The target was a DUF3173 family protein from Streptococcaceae.

Target sequence: MIILVDKNDLMQLTGYSKTQSQNLIRRAKEKLVLEGLDWYKNKAIGRVPILAVEEILGYPIRNDTIEDVEKVG

Starting nanobody, numbered sequentially along the chain: QVQLQESGGGSVQAGGSLKLSCAASGRTDSITNYGWFRQAPGQDREFVATIFKSGRTRYADSVKGRFTISRDNAKNTGYLQMNSLKPEDTAVYYCAAWAFFSDDIDSLQSYWGQGTQVTVSS

Folding the sequences together gives this model.
Amino acid sequence: MIILVDKNDLMQLTGYSKTQSQNLIRRAKEKLVLEGLDWYKNKAIGRVPILAVEEILGYPIRNDTIEDVEKVG
Amino acid sequence: QVQLQESGGGSVQAGGSLKLSCAASGRTDSITNYGWFRQAPGQDREFVATIFKSGRTRYADSVKGRFTISRDNAKNTGYLQMNSLKPEDTAVYYCAAWAFFSDDIDSLQSYWGQGTQVTVSS
Repeated sequence: MIILVDKNDLMQLTGYSKTQSQNLIRRAKEKLVLEGLDWYKNKAIGRVPILAVEEILGYPIRNDTIEDVEKVG
Repeated sequence: QVQLQESGGGSVQAGGSLKLSCAASGRTDSITNYGWFRQAPGQDREFVATIFKSGRTRYADSVKGRFTISRDNAKNTGYLQMNSLKPEDTAVYYCAAWAFFSDDIDSLQSYWGQGTQVTVSS
């Protein structure tokens, strides 16, 4: 199952600023395009797989349960 | 830059407790989160726990309920309280910290301590 996060989810999960979280979403989209997922070129997409974010950061950020992430959103 | 120094490692019998410390110095105001990783002989380094600036924590399944990560921002120090230790917890424990020096994601830097040995005998 793929957990998707937007900038607001990232701010709550990490405590990062709005700008840092927006930049993280953008970097994750760029990474996914390099991996062949061309739909992430679409500027209207604001949610990315949490695993793509965690690969950029080098540490896990997701809550221990999927329900916690959904309630945050 | 940021420098990290671990302390508190040592030897303990199974069921015992240890508390690790990670003292940060330098540009500590930029630290977003602290983490602990460990590496047992012949194994890859594994995630143990992290604590975010928000206070939220995340643990590896193998340590949940036994280990508690915390931070004291006034002392720029992260902690790992390890209770109910098992022989499989034997490893070198590494403190890590992540810091942003601007809003650019490329400014995210990771810093690592030298490691502290934890040995749990049965």

All structures and binding effects here were predicted by evaluating modelled interfaces, and none was measured.

The first mutant, D103N in the binder's CDR3, was predicted to leave the complex about as stable as before. The edit removed a negative charge while preserving shape. Neither version settled into a reliable position on the target, so there were no contacts to compare, and the starting nanobody remained the reference.

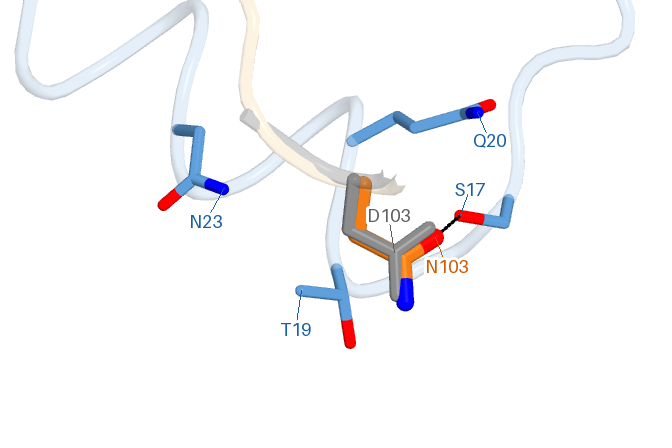
D103N is shown near target S17, T19, Q20 and N23, with the old side chain gray, the new one orange and target residues blue. Dashes in these pictures mark polar contacts in a single prediction; the description keeps to bonds found in a majority of the models.

N33Y, in CDR1, was a predicted downgrade to binding and was dropped. It replaced a small amide with a bulky aromatic ring. Crowding was a possible cause, but the binding geometry was too uncertain to tell.

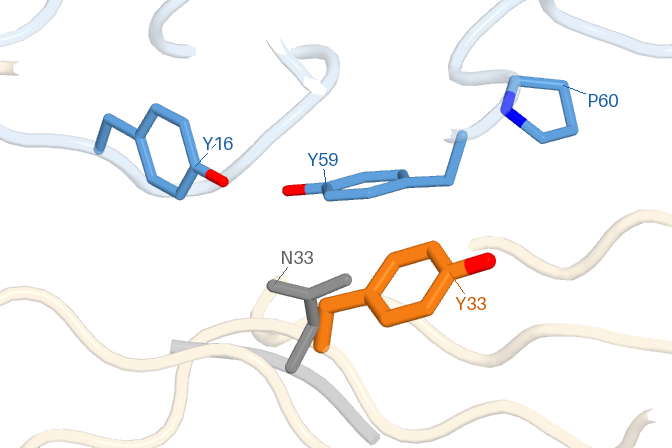
N33Y is shown near target Y16, Y59 and P60.

For predicted binding, N33S with D106Y was detrimental. This mutant shortened the CDR1 side chain and exchanged a CDR3 acid for an aromatic. With no dependable model of the complex, the loss could not be traced to either edit, and neither was kept.

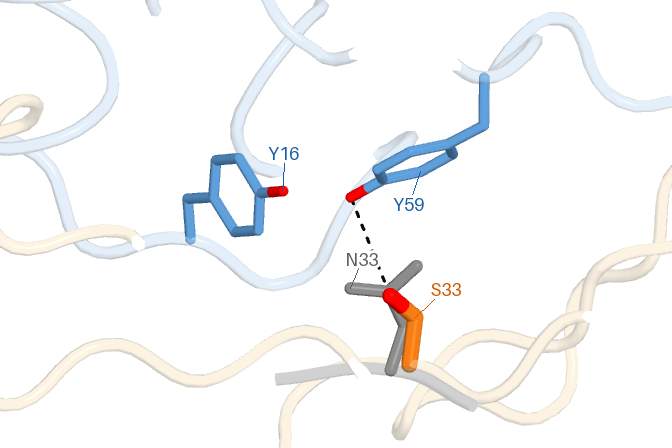
N33S is shown near target Y16 and Y59.

S54K with D106S left the complex's predicted stability about the same. Adding a lysine to CDR2 and removing an acid from CDR3 made the binder more positive, but its placement stayed unresolved. The reference stood.

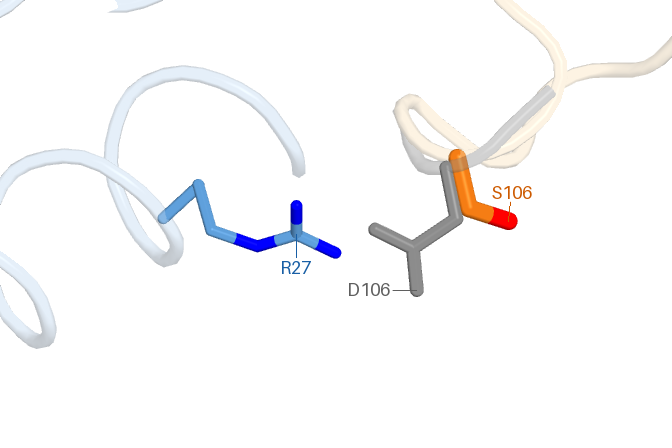
D106S is shown near target R27.

S54R with S102A amounted to a neutral pair of edits for predicted binding. CDR2 again received a long, basic side chain, while CDR3 lost a hydroxyl. No trustworthy contacts emerged, and the pair was set aside.

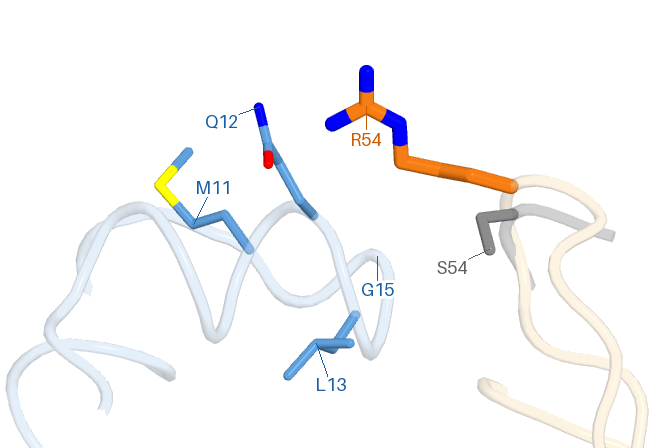
S54R is shown near target M11, Q12, L13 and G15.

For binding to the target, D104R with D106E was also predicted to be neutral. One CDR3 acid became basic and another grew longer, without yielding a well-defined complex. The starting sequence was still the reference.

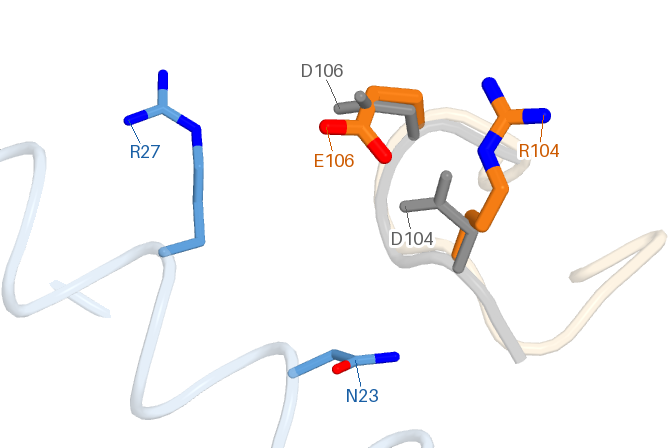
D104R and D106E are shown near target N23 and R27.

S54G with F100L was predicted to stabilize the complex and became the reference. The binder now adopted a credible pose, with L100 in CDR3 resting against target Y16 and Q20, while G54 in CDR2 made no lasting contact. Leucine may have fitted that surface better than a rigid phenyl ring, or glycine may have let CDR2 bend more favorably. Since they arrived together, neither could take the credit alone.

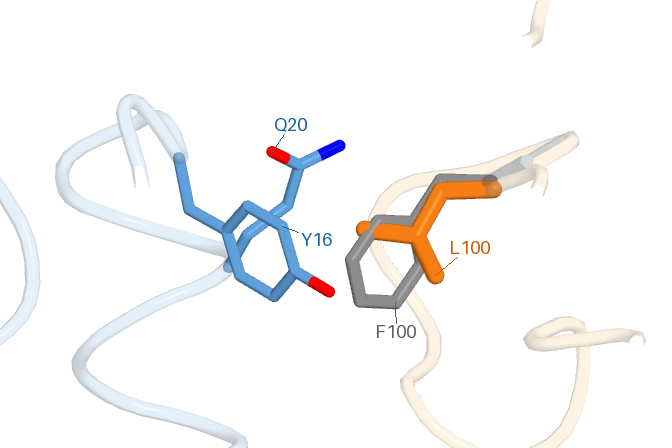
F100L is shown near target Y16 and Q20.

T32A with I105L was a large downgrade to predicted binding and was discarded. In the reference, T32 in CDR1 had lain against target Y16, and I105 in CDR3 against target N23 and L24. The mutant lost its defined pose altogether. Alanine offers less packing surface than threonine, and leucine branches at a different carbon from isoleucine, so either edit could have spoiled a close fit.

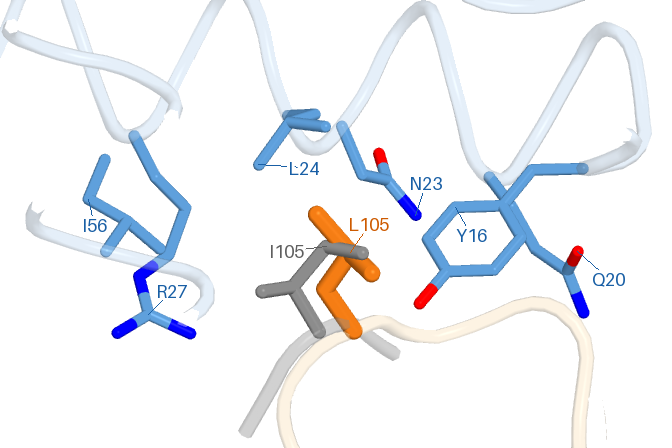
I105L is shown near target Y16, Q20, N23, L24, R27 and I56.

For modelled binding, L108F was strongly detrimental and was not kept. L108 in CDR3 had nestled against target L57, and with phenylalanine there the binder could no longer be placed reliably. Both side chains are hydrophobic, which suggested that this spot was selective about size and shape.

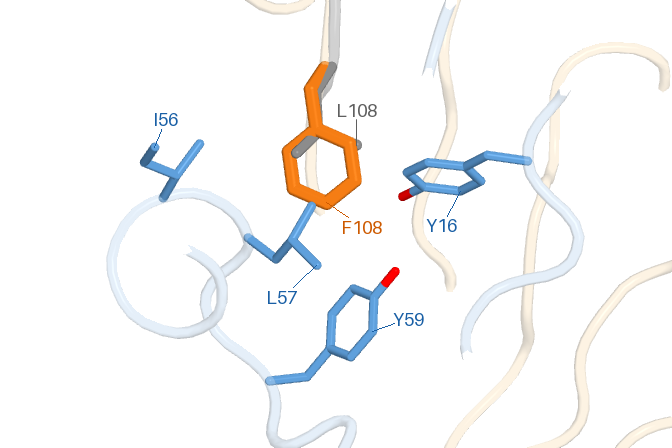
L108F is shown near target Y16, I56, L57 and Y59.

R58V, in CDR2, was predicted to stabilize the complex and was carried forward. The arginine had hydrogen-bonded to the backbone of target R62 and formed a salt bridge with target D64. Valine instead packed against target P60, I61 and R62. Binder K64 also lost its salt bridge to target D64, but the backbones of binder T57 and Y59 gained hydrogen bonds to target N63. A short, nonpolar side chain probably let CDR2 sit snugly along this target loop, outweighing charge pairs that water can readily compete for.

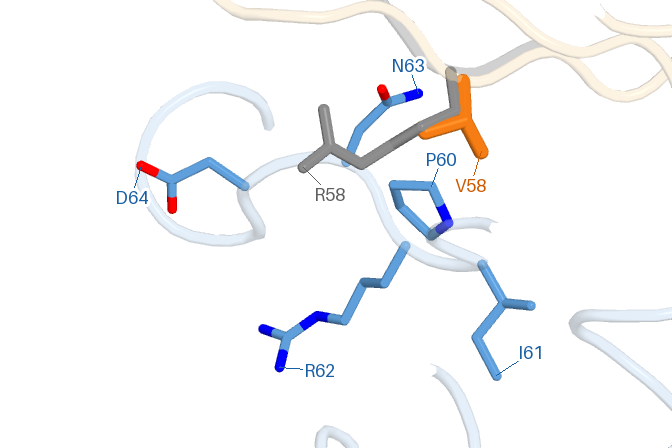
R58V is shown near target P60, I61, R62, N63 and D64.

R56M, also in CDR2, was a severe downgrade to predicted binding and was rejected. R56 had packed against target L13 and hydrogen-bonded to the backbones of L13 and I61. Methionine, whose side chain cannot donate such bonds, only grazed target Q12 and L13. The backbone bond from binder Y59 to target N63 disappeared too, and the return of the K64 salt bridge did not compensate. Position 56 seemed to need a polar group that could tie these two target segments together.

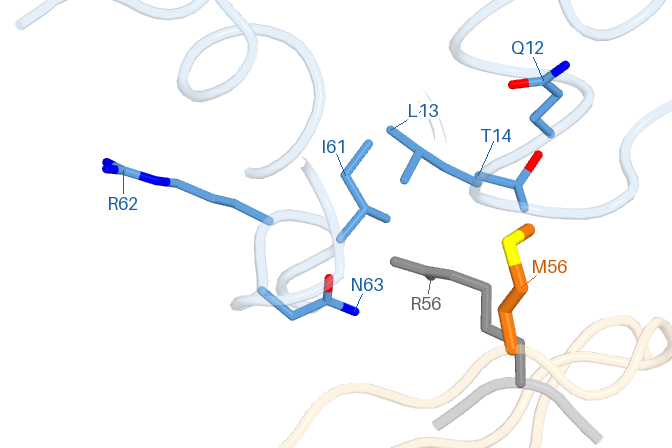
R56M is shown near target Q12, L13, T14, I61, R62 and N63.

For predicted binding, T32V with D103N was detrimental, so the reference was unchanged. Locally, little differed: V32 still touched target Y16, and N103 retained the packing on target T19 and Q20 and the backbone bond to N23. Elsewhere, binder Y59 lost its bond to target N63, and binder I105 slipped off target N23, hinting at a small shift of the whole binder. D103N had been neutral earlier, but in a binder with no settled pose, so T32V could not be singled out.

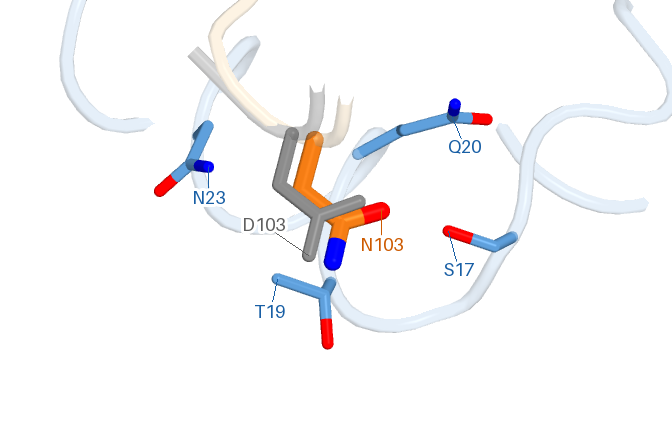
D103N is shown near target S17, T19, Q20 and N23.

R56K with S102R was predicted to destabilize the complex greatly, and both edits were dropped. Lysine preserved the charge and the contact with target L13, but made neither of arginine's bonds to the target backbone. In CDR3, S102 had used its backbone to bond to target Q20, whereas R102 scarcely reached that residue, and binder D103 lost its packing there as well. Either site could have caused the decline, though positive charge at 56 evidently did not secure the hydrogen bonds.

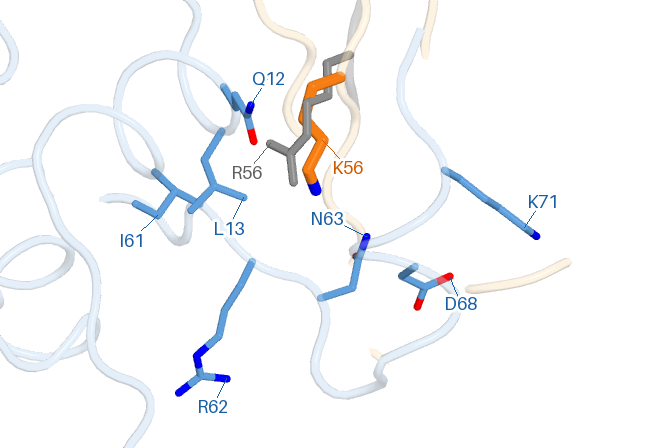
R56K is shown near target Q12, L13, I61, R62, N63, D68 and K71.

F52A, in CDR2, was a predicted upgrade to binding and gave a new reference. The phenyl ring had pressed against target T14 and Y59, while alanine only brushed T14. In CDR3, binder D103 gained a hydrogen bond to target Q20 as the backbone of S102 lost one. The reduced packing did not itself explain the gain, but removing the ring may have relieved crowding and let the loops settle.

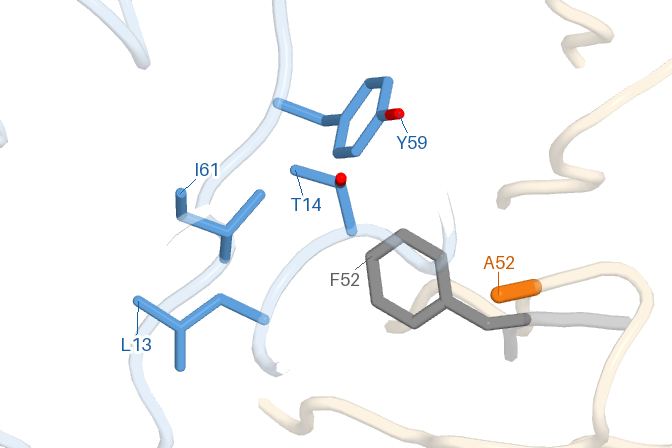
F52A is shown near target L13, T14, Y59 and I61.

For binding to the target, N33A with R56N was predicted to be beneficial, and both edits were adopted. A33 gave up asparagine's hydrogen bond to target Y59 but still packed against it. R56, by then, had been touching target L13 and bonding only to the backbone of I61. N56 bonded to the backbones of both, kept the L13 packing, and added packing and a hydrogen bond with target N63.

Nearby, binder T50 met target Y59 and bonded to the backbone of P60, and binder A52 closed onto target T14, although V58 lost touch with target R62. The smaller side chains plausibly allowed a closer approach, with the amide supplying bonds that methionine and lysine had not. The separate contributions of the two edits remained unknown.

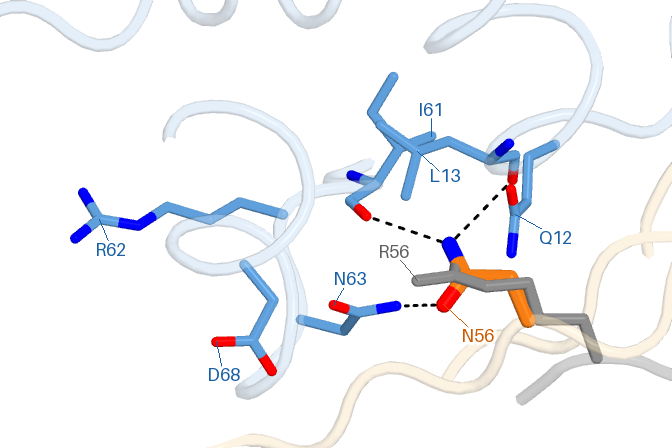
R56N is shown near target Q12, L13, I61, R62, N63 and D68.

V58K was predicted to destabilize the complex and was not retained. Lysine kept the contact with target P60 and reached target D64 to form a salt bridge, but surrendered valine's packing on I61. As with arginine at this position, a charge pair appeared to be worth less than a compact, nonpolar fit.

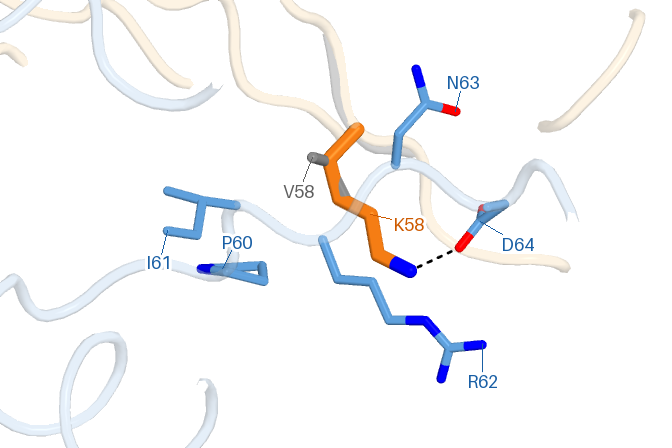
V58K is shown near target P60, I61, R62, N63 and D64.

The best design overall carried N33A, F52A, S54G, R56N, R58V and F100L. It had a well-defined modelled interface and was predicted to bind far better than the starting nanobody.

Final sequence: QVQLQESGGGSVQAGGSLKLSCAASGRTDSITAYGWFRQAPGQDREFVATIAKGGNTVYADSVKGRFTISRDNAKNTGYLQMNSLKPEDTAVYYCAAWALFSDDIDSLQSYWGQGTQVTVSS

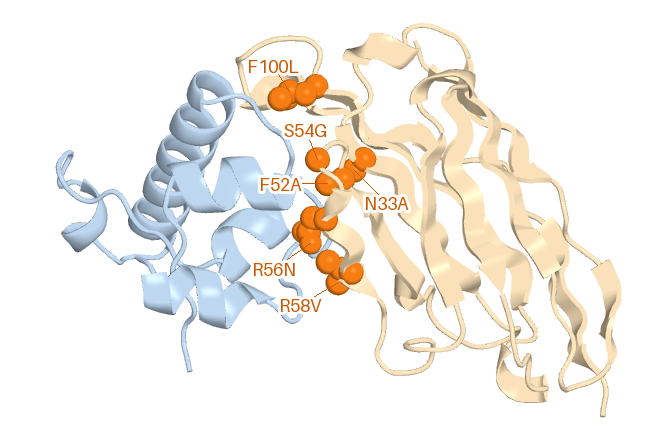
The final complex is shown with the target pale blue, the binder pale orange and the side chains that differ from the start as orange spheres.

The predictions favored a binder that fitted closely along the target's loop from Y59 to D64. That meant a compact hydrophobic residue at binder position 58 against target P60 and I61, and a hydrogen-bond donor at 56, asparagine in the best design, linking target L13, I61 and N63. Small residues suited 52, beside target T14, and perhaps 33, beside target Y59. Binder F47, T50, K53, K64 and W98 added contacts, though they were never varied.

Along the target's helices and Y16, the favored arrangement used modestly sized side chains: binder T32 and L100 on target Y16, I105 on N23 and L24, and L108 on L57. Binder D103 supplied hydrogen bonds to target Q20 and N23, and D106 paired with target R27, although neither acid was shown to be essential.

The predictions argued against aromatic bulk at 33, 52 and 108, long basic residues at 58, and side chains at 56 that failed to bond to the target backbone. Even conservative edits at 32 and 105 called for caution. Overall, they favored close fit and hydrogen bonds involving the backbone over larger side chains or extra salt bridges.